A glutamine on the face of a helix sat at the heart of this site, with a tyrosine one turn along and a beta strand running beside it. The target was HxsD, a His-Xaa-Ser system protein from Pseudomonas, and the binder was a nanobody. Every structure and binding outcome you will meet here was predicted by computer, and none was measured in an assay.

The target sequence was: MNWPVIMHVCEAAYPLGVVQRAAYSLADTLAIEVSVETGQVKLSIFPSQDQLTLPSARVRPLVMHHLNDFALRNHINRETAGLREVLARAALTGCGLPQ

The starting nanobody was: QVQLQESGGGLVMTGGSLRLSCAVSGRTSSIYSIAWFRQAPGKEREFVSGMIWNVFFKYSADSVKDRFTISRDKTKNTVYLQMNSLKPEDTAVYYCAATSDGDSDNPLSSTSWDYWGQGTQVTVSS

Predicted starting complex, target first:
């Protein structure tokens, strides 16, 4: 087993908030240390427990899956923020749903 | 409410070490993450190192990653910053910060943090 597994991701595509939420979702399996520099995020990934059954070759796909899931959630949330504000305003100002 | 109190600052020679402490009190069960920031005279407050409160995840600015280590004592609700190989450019007021919000877009920004200590001065002389 080759630990730690090292990954580098672009901060523009995977903001630290996305990395943080992905790491939290994996905490039962993986322990993650991050080095943060402008534009670059380096992940150093360790097993959370002594008897991890996950092969180290599967770590990068697993982490990327979670990173991409939270990056997509983050992107959708940012793209819909203006729409949510417009819909909330409409509901409050006259075309709102009946109570 | 969460209250934060820094201690352990002081004057140290280049190459020396200090350990800062942040005592955390109040509604500590609501904390998502905690971090150290620093502000040198005439500069913006900058991120140093942070961690999630209840799971193993640590993050540091690349400029300090090999010299500074964040840690937590769960039995005392205290967070530490171990600073080794100190340089004059590390001279700053060091702040402990906490947030209950795990959905922040940019944890490196000081505006993403809800609770702040008053700071402790670290001065590194040549």
């Amino acid at each position: 087993m080759n630990w730690p597994v090292i990954m580098h991701v672009c901060e523009a595509a995977y903001p630290l908030g996305v990395v943080q939420r992905a790491a939290y979702s994996l905490a039962d399996t993986l322990a993650i240390e991050v080095s943060v520099e402008t534009g670059q995020v380096k992940l150093s990934i360790f097993p959370s427990q002594d008897q991890l059954t996950l092969p180290s070759a599967r770590v990068r796909p697993l982490v990327m899956h979670h990173l991409n899931d939270f990056a997509l959630r983050n992107h959708i949330n940012r793209e819909t923020a203006g729409l949510r504000e417009v819909l909330a305003r409409a509901a409050l100002t006259g075309c709102g749903l009946p109570q | 409410q969460v209250q934060l109190q820094e201690s352990g600052g002081g004057l140290v020679m280049t190459g020396g070490s200090l350990r800062l402490s942040c005592a955390v009190s109040g509604r500590t069960s609501s904390i998502y993450s905690i971090a150290w920031f620093r502000q040198a005279p005439g500069k913006e407050r900058e991120f140093v190192s942070g961690m999630i409160w209840n799971v193993f995840f640590k993050y540091s600015a690349d400029s300090v990653k090999d010299r500074f280590t964040i840690s937590r004592d769960k039995t005392k609700n205290t967070v530490y910053l171990q600073m080794n190989s100190l340089k004059p450019e590390d001279t700053a007021v060091y702040y402990c910060a906490a947030t209950s919000d795990g959905d922040s877009d940019n944890p490196l920004s000081s505006t993403s943090w809800d609770y702040w200590g008053q700071g402790t001065q670290v001065t590194v002389s040549s």

Positions were numbered sequentially along each chain, with no antibody scheme. The glutamine was the target's Q20, and the tyrosine its Y24. The binder's CDR2 covered both, then continued into the framework alongside the target's strand, pairing backbone to backbone with I32, V34 and V36. CDR1 also met the helix, and CDR3 reached the target's L16 and R21.

We began with I to T at position 52 in CDR2, together with S to E at position 104 in CDR3. Predicted affinity turned out far lower. The binder's I52 had rested against the target's Q20 and Y24, and S104 had made a backbone hydrogen bond to R21, but this candidate had no reliable docking position. Threonine offers less nonpolar surface and glutamate adds charge, and either might have been responsible. The starting design remained the running best.

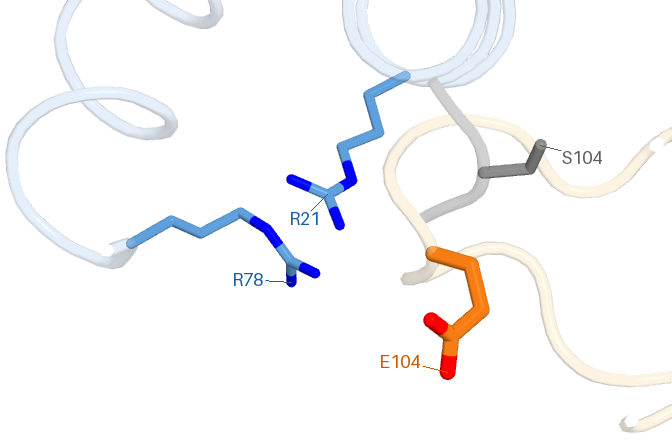
S to E at position 104 near the target's R21 and R78, with the old side chain gray, the new one orange and target residues blue. The close-ups each come from a single predicted structure, whose polar contacts are dashed; only those that persist from model to model count as bonds in the text.

Adding I to L at position 52 on its own was expected to make binding tighter. Leucine kept the target's Y24 but let go of Q20, which also lost the binder's Y32 and gained its P107. That reshuffle hardly explained the gain, though leucine, branching farther from the backbone, may simply have fitted better. This became the running best.

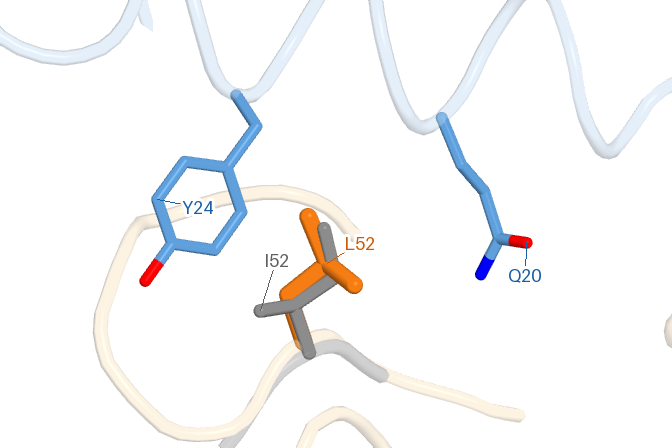
I to L at position 52, with the target's Q20 and Y24.

The modelling suggested that F to S at position 56 in CDR2 hindered recognition of the target. The ring had lain across the target's A31, I32 and E33, whereas serine covered only A31 and made a backbone hydrogen bond to I32. The binder's K65 found a salt bridge with the target's E37, while L52 slipped off Y24. Serine was probably too small to cover the strand, and it was dropped.

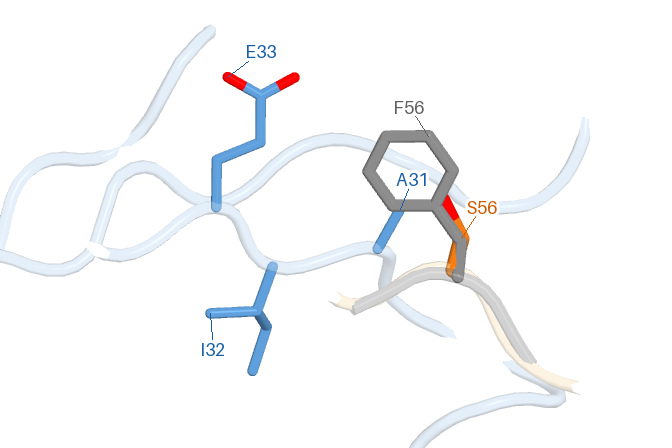
F to S at position 56, with the target's A31, I32 and E33.

With P to Y at position 107 in CDR3, the binder plausibly bound worse, going by the prediction. Proline had nestled against the target's L16 and Q20, and tyrosine traded L16 for G17. The binder's L52 lost Y24, and its Y59 lost a hydrogen bond to Q20. The larger ring may have nudged its neighbours off the helix, so proline stayed.

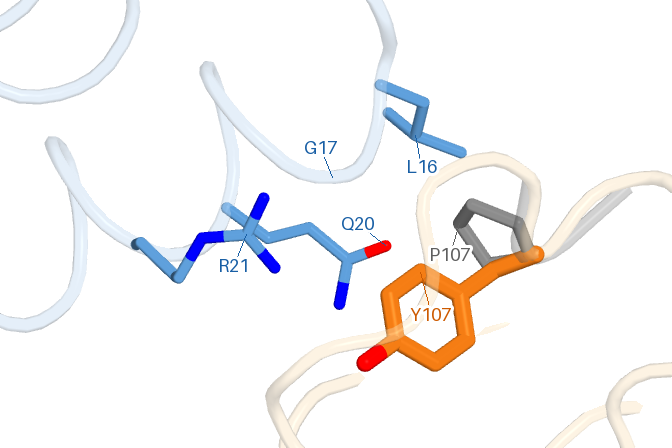
P to Y at position 107, with the target's L16, G17, Q20 and R21.

For the candidate with V to I at position 55 in CDR2, computed affinity rose relative to the running best. Valine had touched the target's Y24 and A27. Isoleucine, one carbon larger, reached A23 as well, and the binder's L52 regained Q20. Small alanines leave room on a helix face, and the extra carbon likely filled it. This replacement was carried forward.

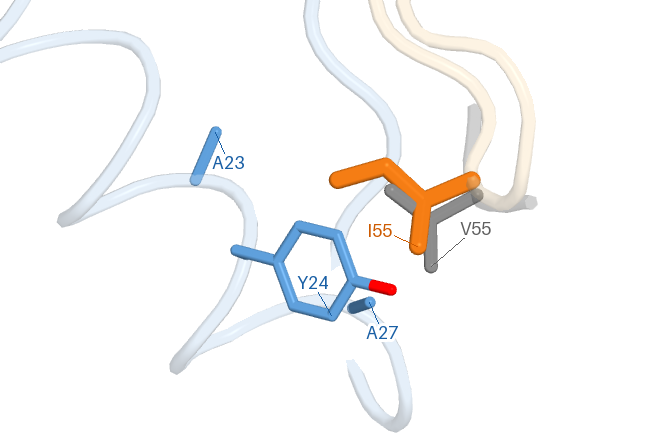
V to I at position 55, with the target's A23, Y24 and A27.

L to P at position 108 in CDR3 rendered the binder much less potent at binding in the model. Leucine had spanned the target's L16 and V36. Proline kept only L16, while the binder's P107 picked up G17. So small a change in contacts seemed insufficient, and I suspected that consecutive prolines constrained the loop badly. The running best was unchanged.

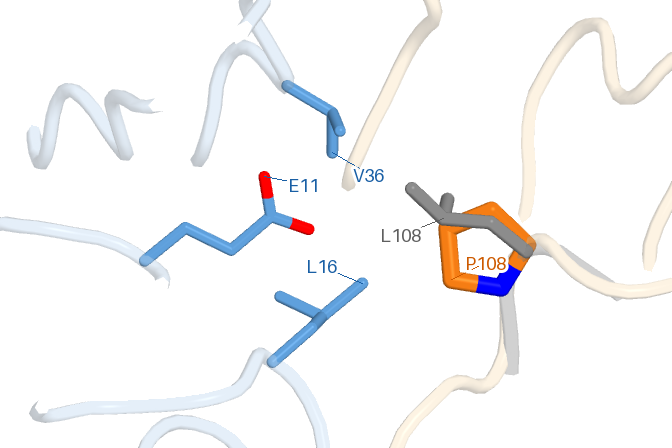
L to P at position 108, with the target's E11, L16 and V36.

Predicted affinity following L to I at position 52, a return to the original residue, came out lower. Here leucine had leaned on the target's Q20, while isoleucine touched both Q20 and Y24. The contacts therefore gave no explanation, but the result agreed with the earlier preference for leucine, which was kept.

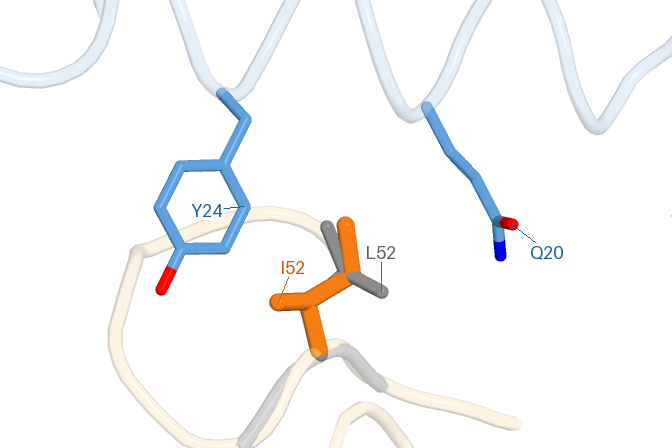
L to I at position 52, with the target's Q20 and Y24.

Adding S to I at position 33 in CDR1, along with I to V at position 55, was expected to make binding far weaker. The binder's S33 had only grazed the target's Q20, and I55 had covered A23, Y24 and A27. Afterwards, no trustworthy complex emerged. Valine had docked in earlier designs, which cast suspicion on a bulky nonpolar residue beside Q20, though that replacement was never tested alone. Neither was kept.

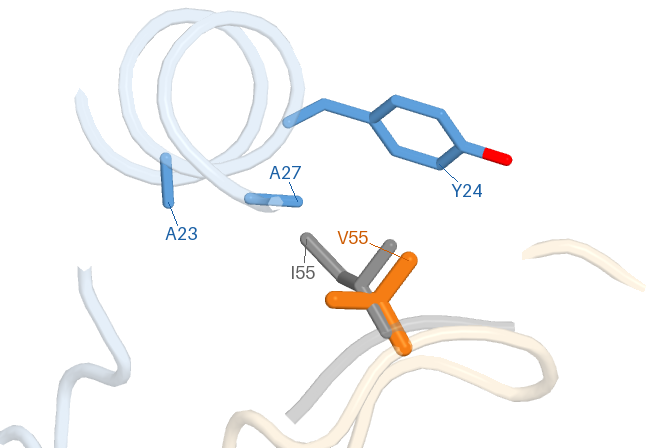
I to V at position 55, laid onto the earlier design's pose, with the target's A23, Y24 and A27.

Our model suggested that G to Q at position 102 in CDR3 left recognition about the same. Both residues hydrogen-bonded to the target's R21 through their backbone, so the new side chain apparently had little to add. Glycine stayed.

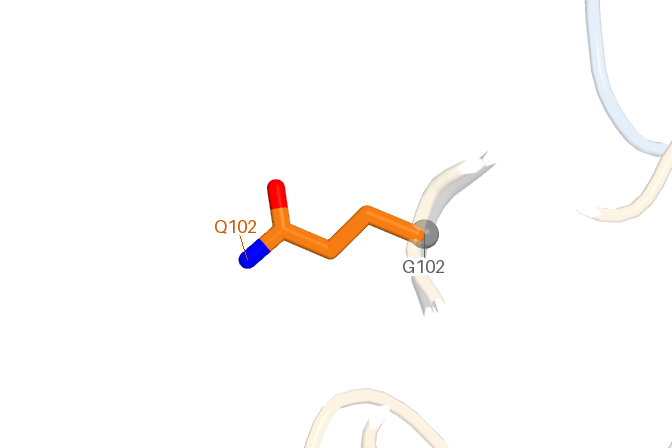
G to Q at position 102, with no target residue close enough to be drawn.

With F to H at position 56 and K to L at position 58, both in CDR2, the binder was predicted to bind better. Histidine kept the target's A31 and exchanged packing on I32 and E33 for hydrogen bonds, to the backbone of I32 and to E33. Leucine preserved lysine's backbone pairing with I32 and V34 and also settled against E33, presumably along the nonpolar stem of that glutamate. This candidate could not apportion the credit, and both replacements entered the running best.

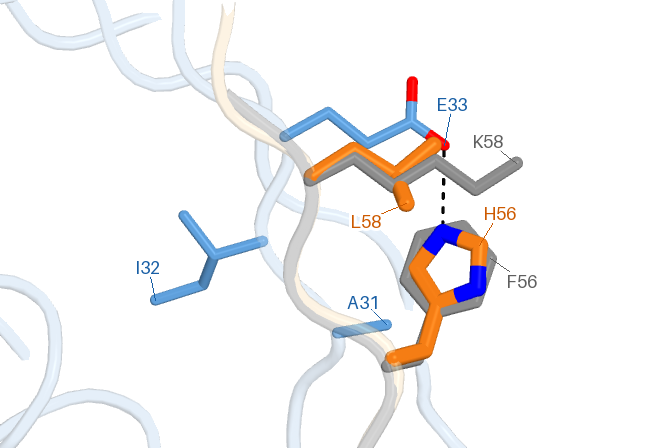
F to H at position 56 and K to L at position 58, with the target's A31, I32 and E33.

For the candidate with Y to A at position 32 in CDR1 and L to I at position 58, computed affinity fell steeply. The binder's Y32 had brushed the target's Q20 and R21, and alanine made no lasting contact. Isoleucine kept the strand pairing but no longer lay against E33. The binder also lost hydrogen bonds from Y59 to Q20 and from G102 and S104 to R21, although D103 gained a salt bridge to R21. The tyrosine may have been bracing nearby loops, but either replacement could have contributed. Both were dropped.

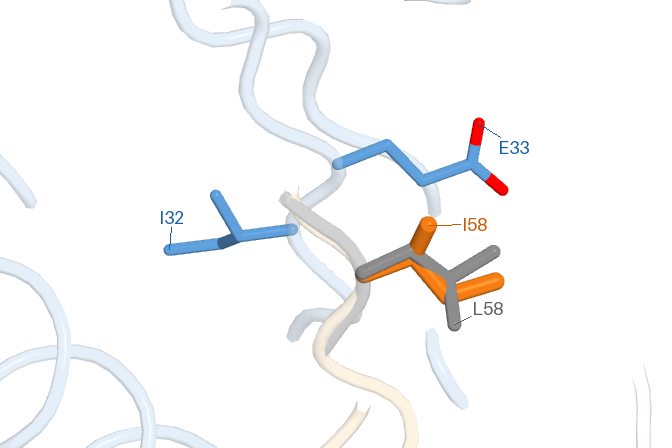
L to I at position 58, with the target's I32 and E33.

L to T at position 108 left the binder neither more nor less potent in the model. Threonine only skimmed the target's L16 and V36, where leucine had packed. That packing thus seemed dispensable, which supported a backbone explanation for the proline result. Leucine remained in the running best.

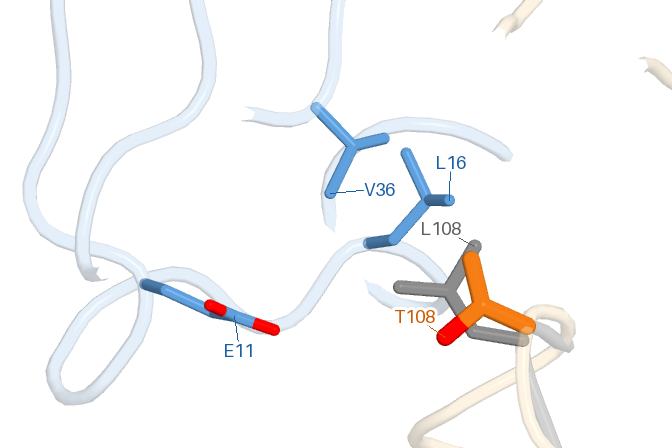
L to T at position 108, with the target's E11, L16 and V36.

Predicted affinity following G to Q at position 102, now alongside the binder's H56 and L58, turned out essentially unchanged. The backbone hydrogen bond to the target's R21 again survived, and again glycine was retained.

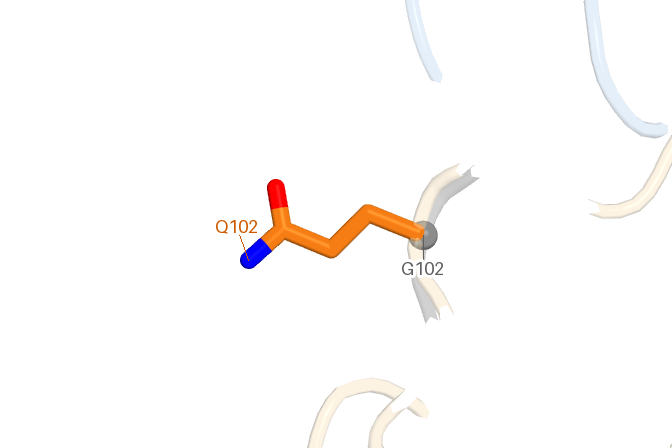
G to Q at position 102, where no target residue lay near enough to draw.

Adding S to D at position 33 together with L to T at position 108 was expected to tighten binding. Where serine had scarcely reached the target's Q20, aspartate hydrogen-bonded to it, a natural pairing of carboxylate and amide. Threonine sat against V36 and gave up L16. Since threonine alone had made no difference on this same running best, aspartate was the likely source of the gain. Both were carried forward.

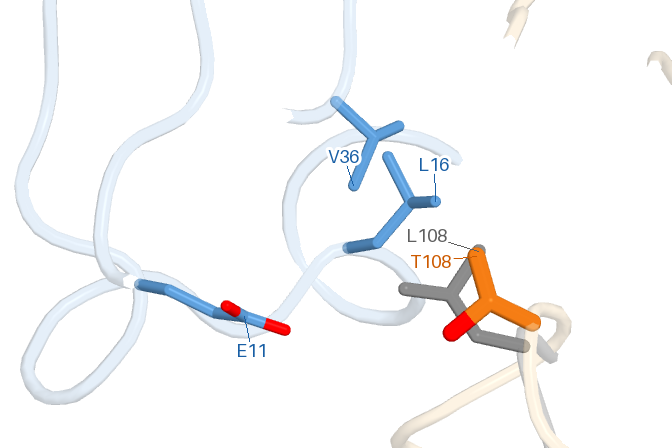
L to T at position 108, with the target's E11, L16 and V36.

The modelling suggested that T to V at position 108 did not appreciably affect recognition. These similarly shaped side chains both rested on the target's V36, so the hydroxyl seemed to matter little. Threonine stayed.

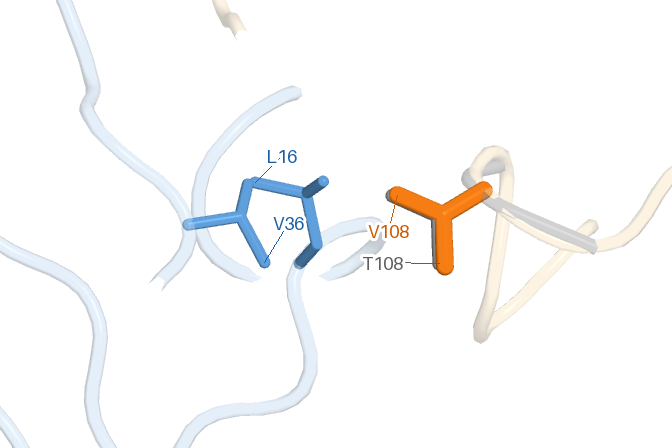
T to V at position 108, with the target's L16 and V36.

With F to I at position 57 in CDR2 and D to E at position 103 in CDR3, the binder was predicted to bind far worse. F57 had been wedged between helix and strand, against the target's V19, Q20, A23, I32 and V34, while D103 had hardly touched R21. The candidate could not be placed on the target with confidence. Losing the ring was the likelier cause, although the pairing left that unproven, and neither replacement was kept.

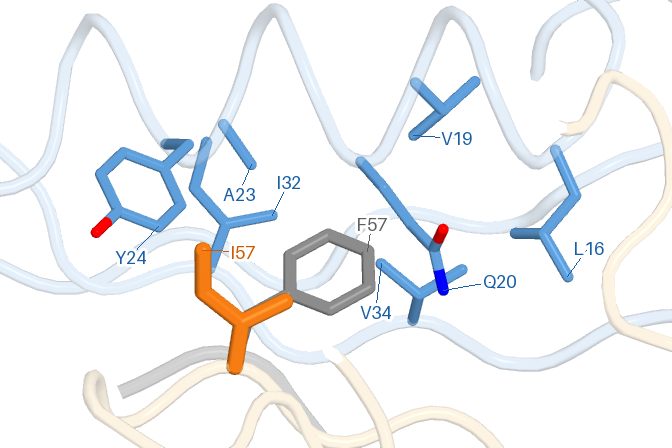
F to I at position 57, with the target's L16, V19, Q20, A23, Y24, I32 and V34.

For the candidate with H to F at position 56, computed affinity stayed about level. Phenylalanine lay on the target's A31 and E33 without histidine's hydrogen bonds. Either ring apparently served, which hinted that L58 had driven the earlier joint gain. Histidine was retained.

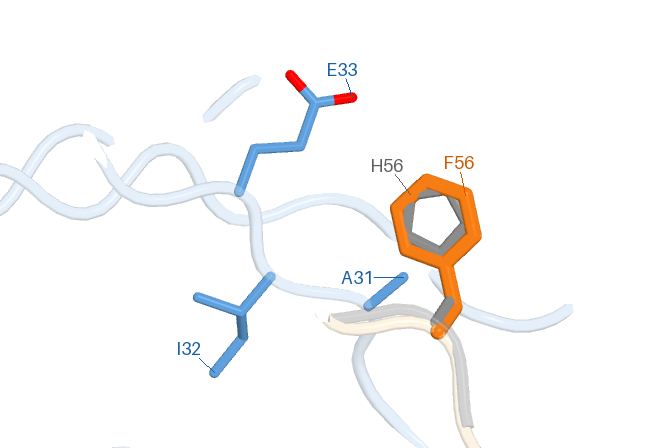
H to F at position 56, with the target's A31, I32 and E33.

The overall best design therefore carried D33, L52, I55, H56, L58 and T108. It had a confidently modelled interface and was predicted to bind far better than the start.

Its sequence was: QVQLQESGGGLVMTGGSLRLSCAVSGRTSSIYDIAWFRQAPGKEREFVSGMLWNIHFLYSADSVKDRFTISRDKTKNTVYLQMNSLKPEDTAVYYCAATSDGDSDNPTSSTSWDYWGQGTQVTVSS

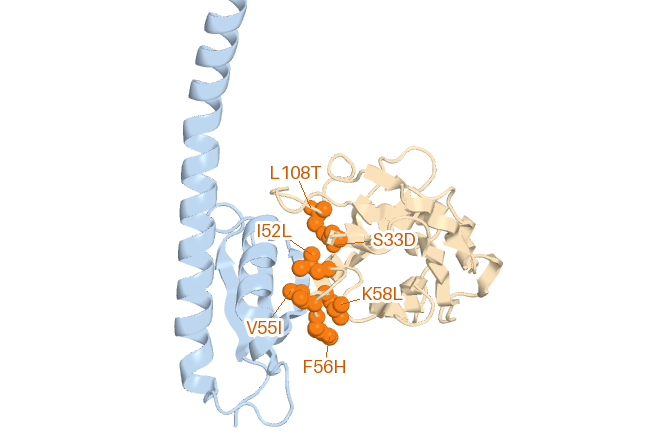
The final complex, with the target pale blue, the binder pale orange and side chains differing from the start as orange spheres.

So what did this target want? The predictions favored a binder that paired its backbone with the target's strand through positions 56, 58, 60 and 62, with F57 seated between strand and helix and Y59 against L16, V34 and V36. Over the helix, they favored leucine at 52, isoleucine at 55 and a hydrogen-bond acceptor, aspartate, at 33 facing the target's Q20. Over the strand, they favored a ring at 56 and probably leucine at 58.

In CDR3, the final model had the binder's G102, S104 and D105 holding the target's R21, with P107 against L16 and Q20. Position 102 tolerated glutamine, and 108 accepted leucine, threonine or valine. The predictions argued against serine at 56, tyrosine at 107 and especially proline at 108. More tentatively, since these came only in pairs, they argued against removing the binder's rings at 32 and 57, or placing threonine at 52, isoleucine at 33 or 58, or glutamate at 103 or 104.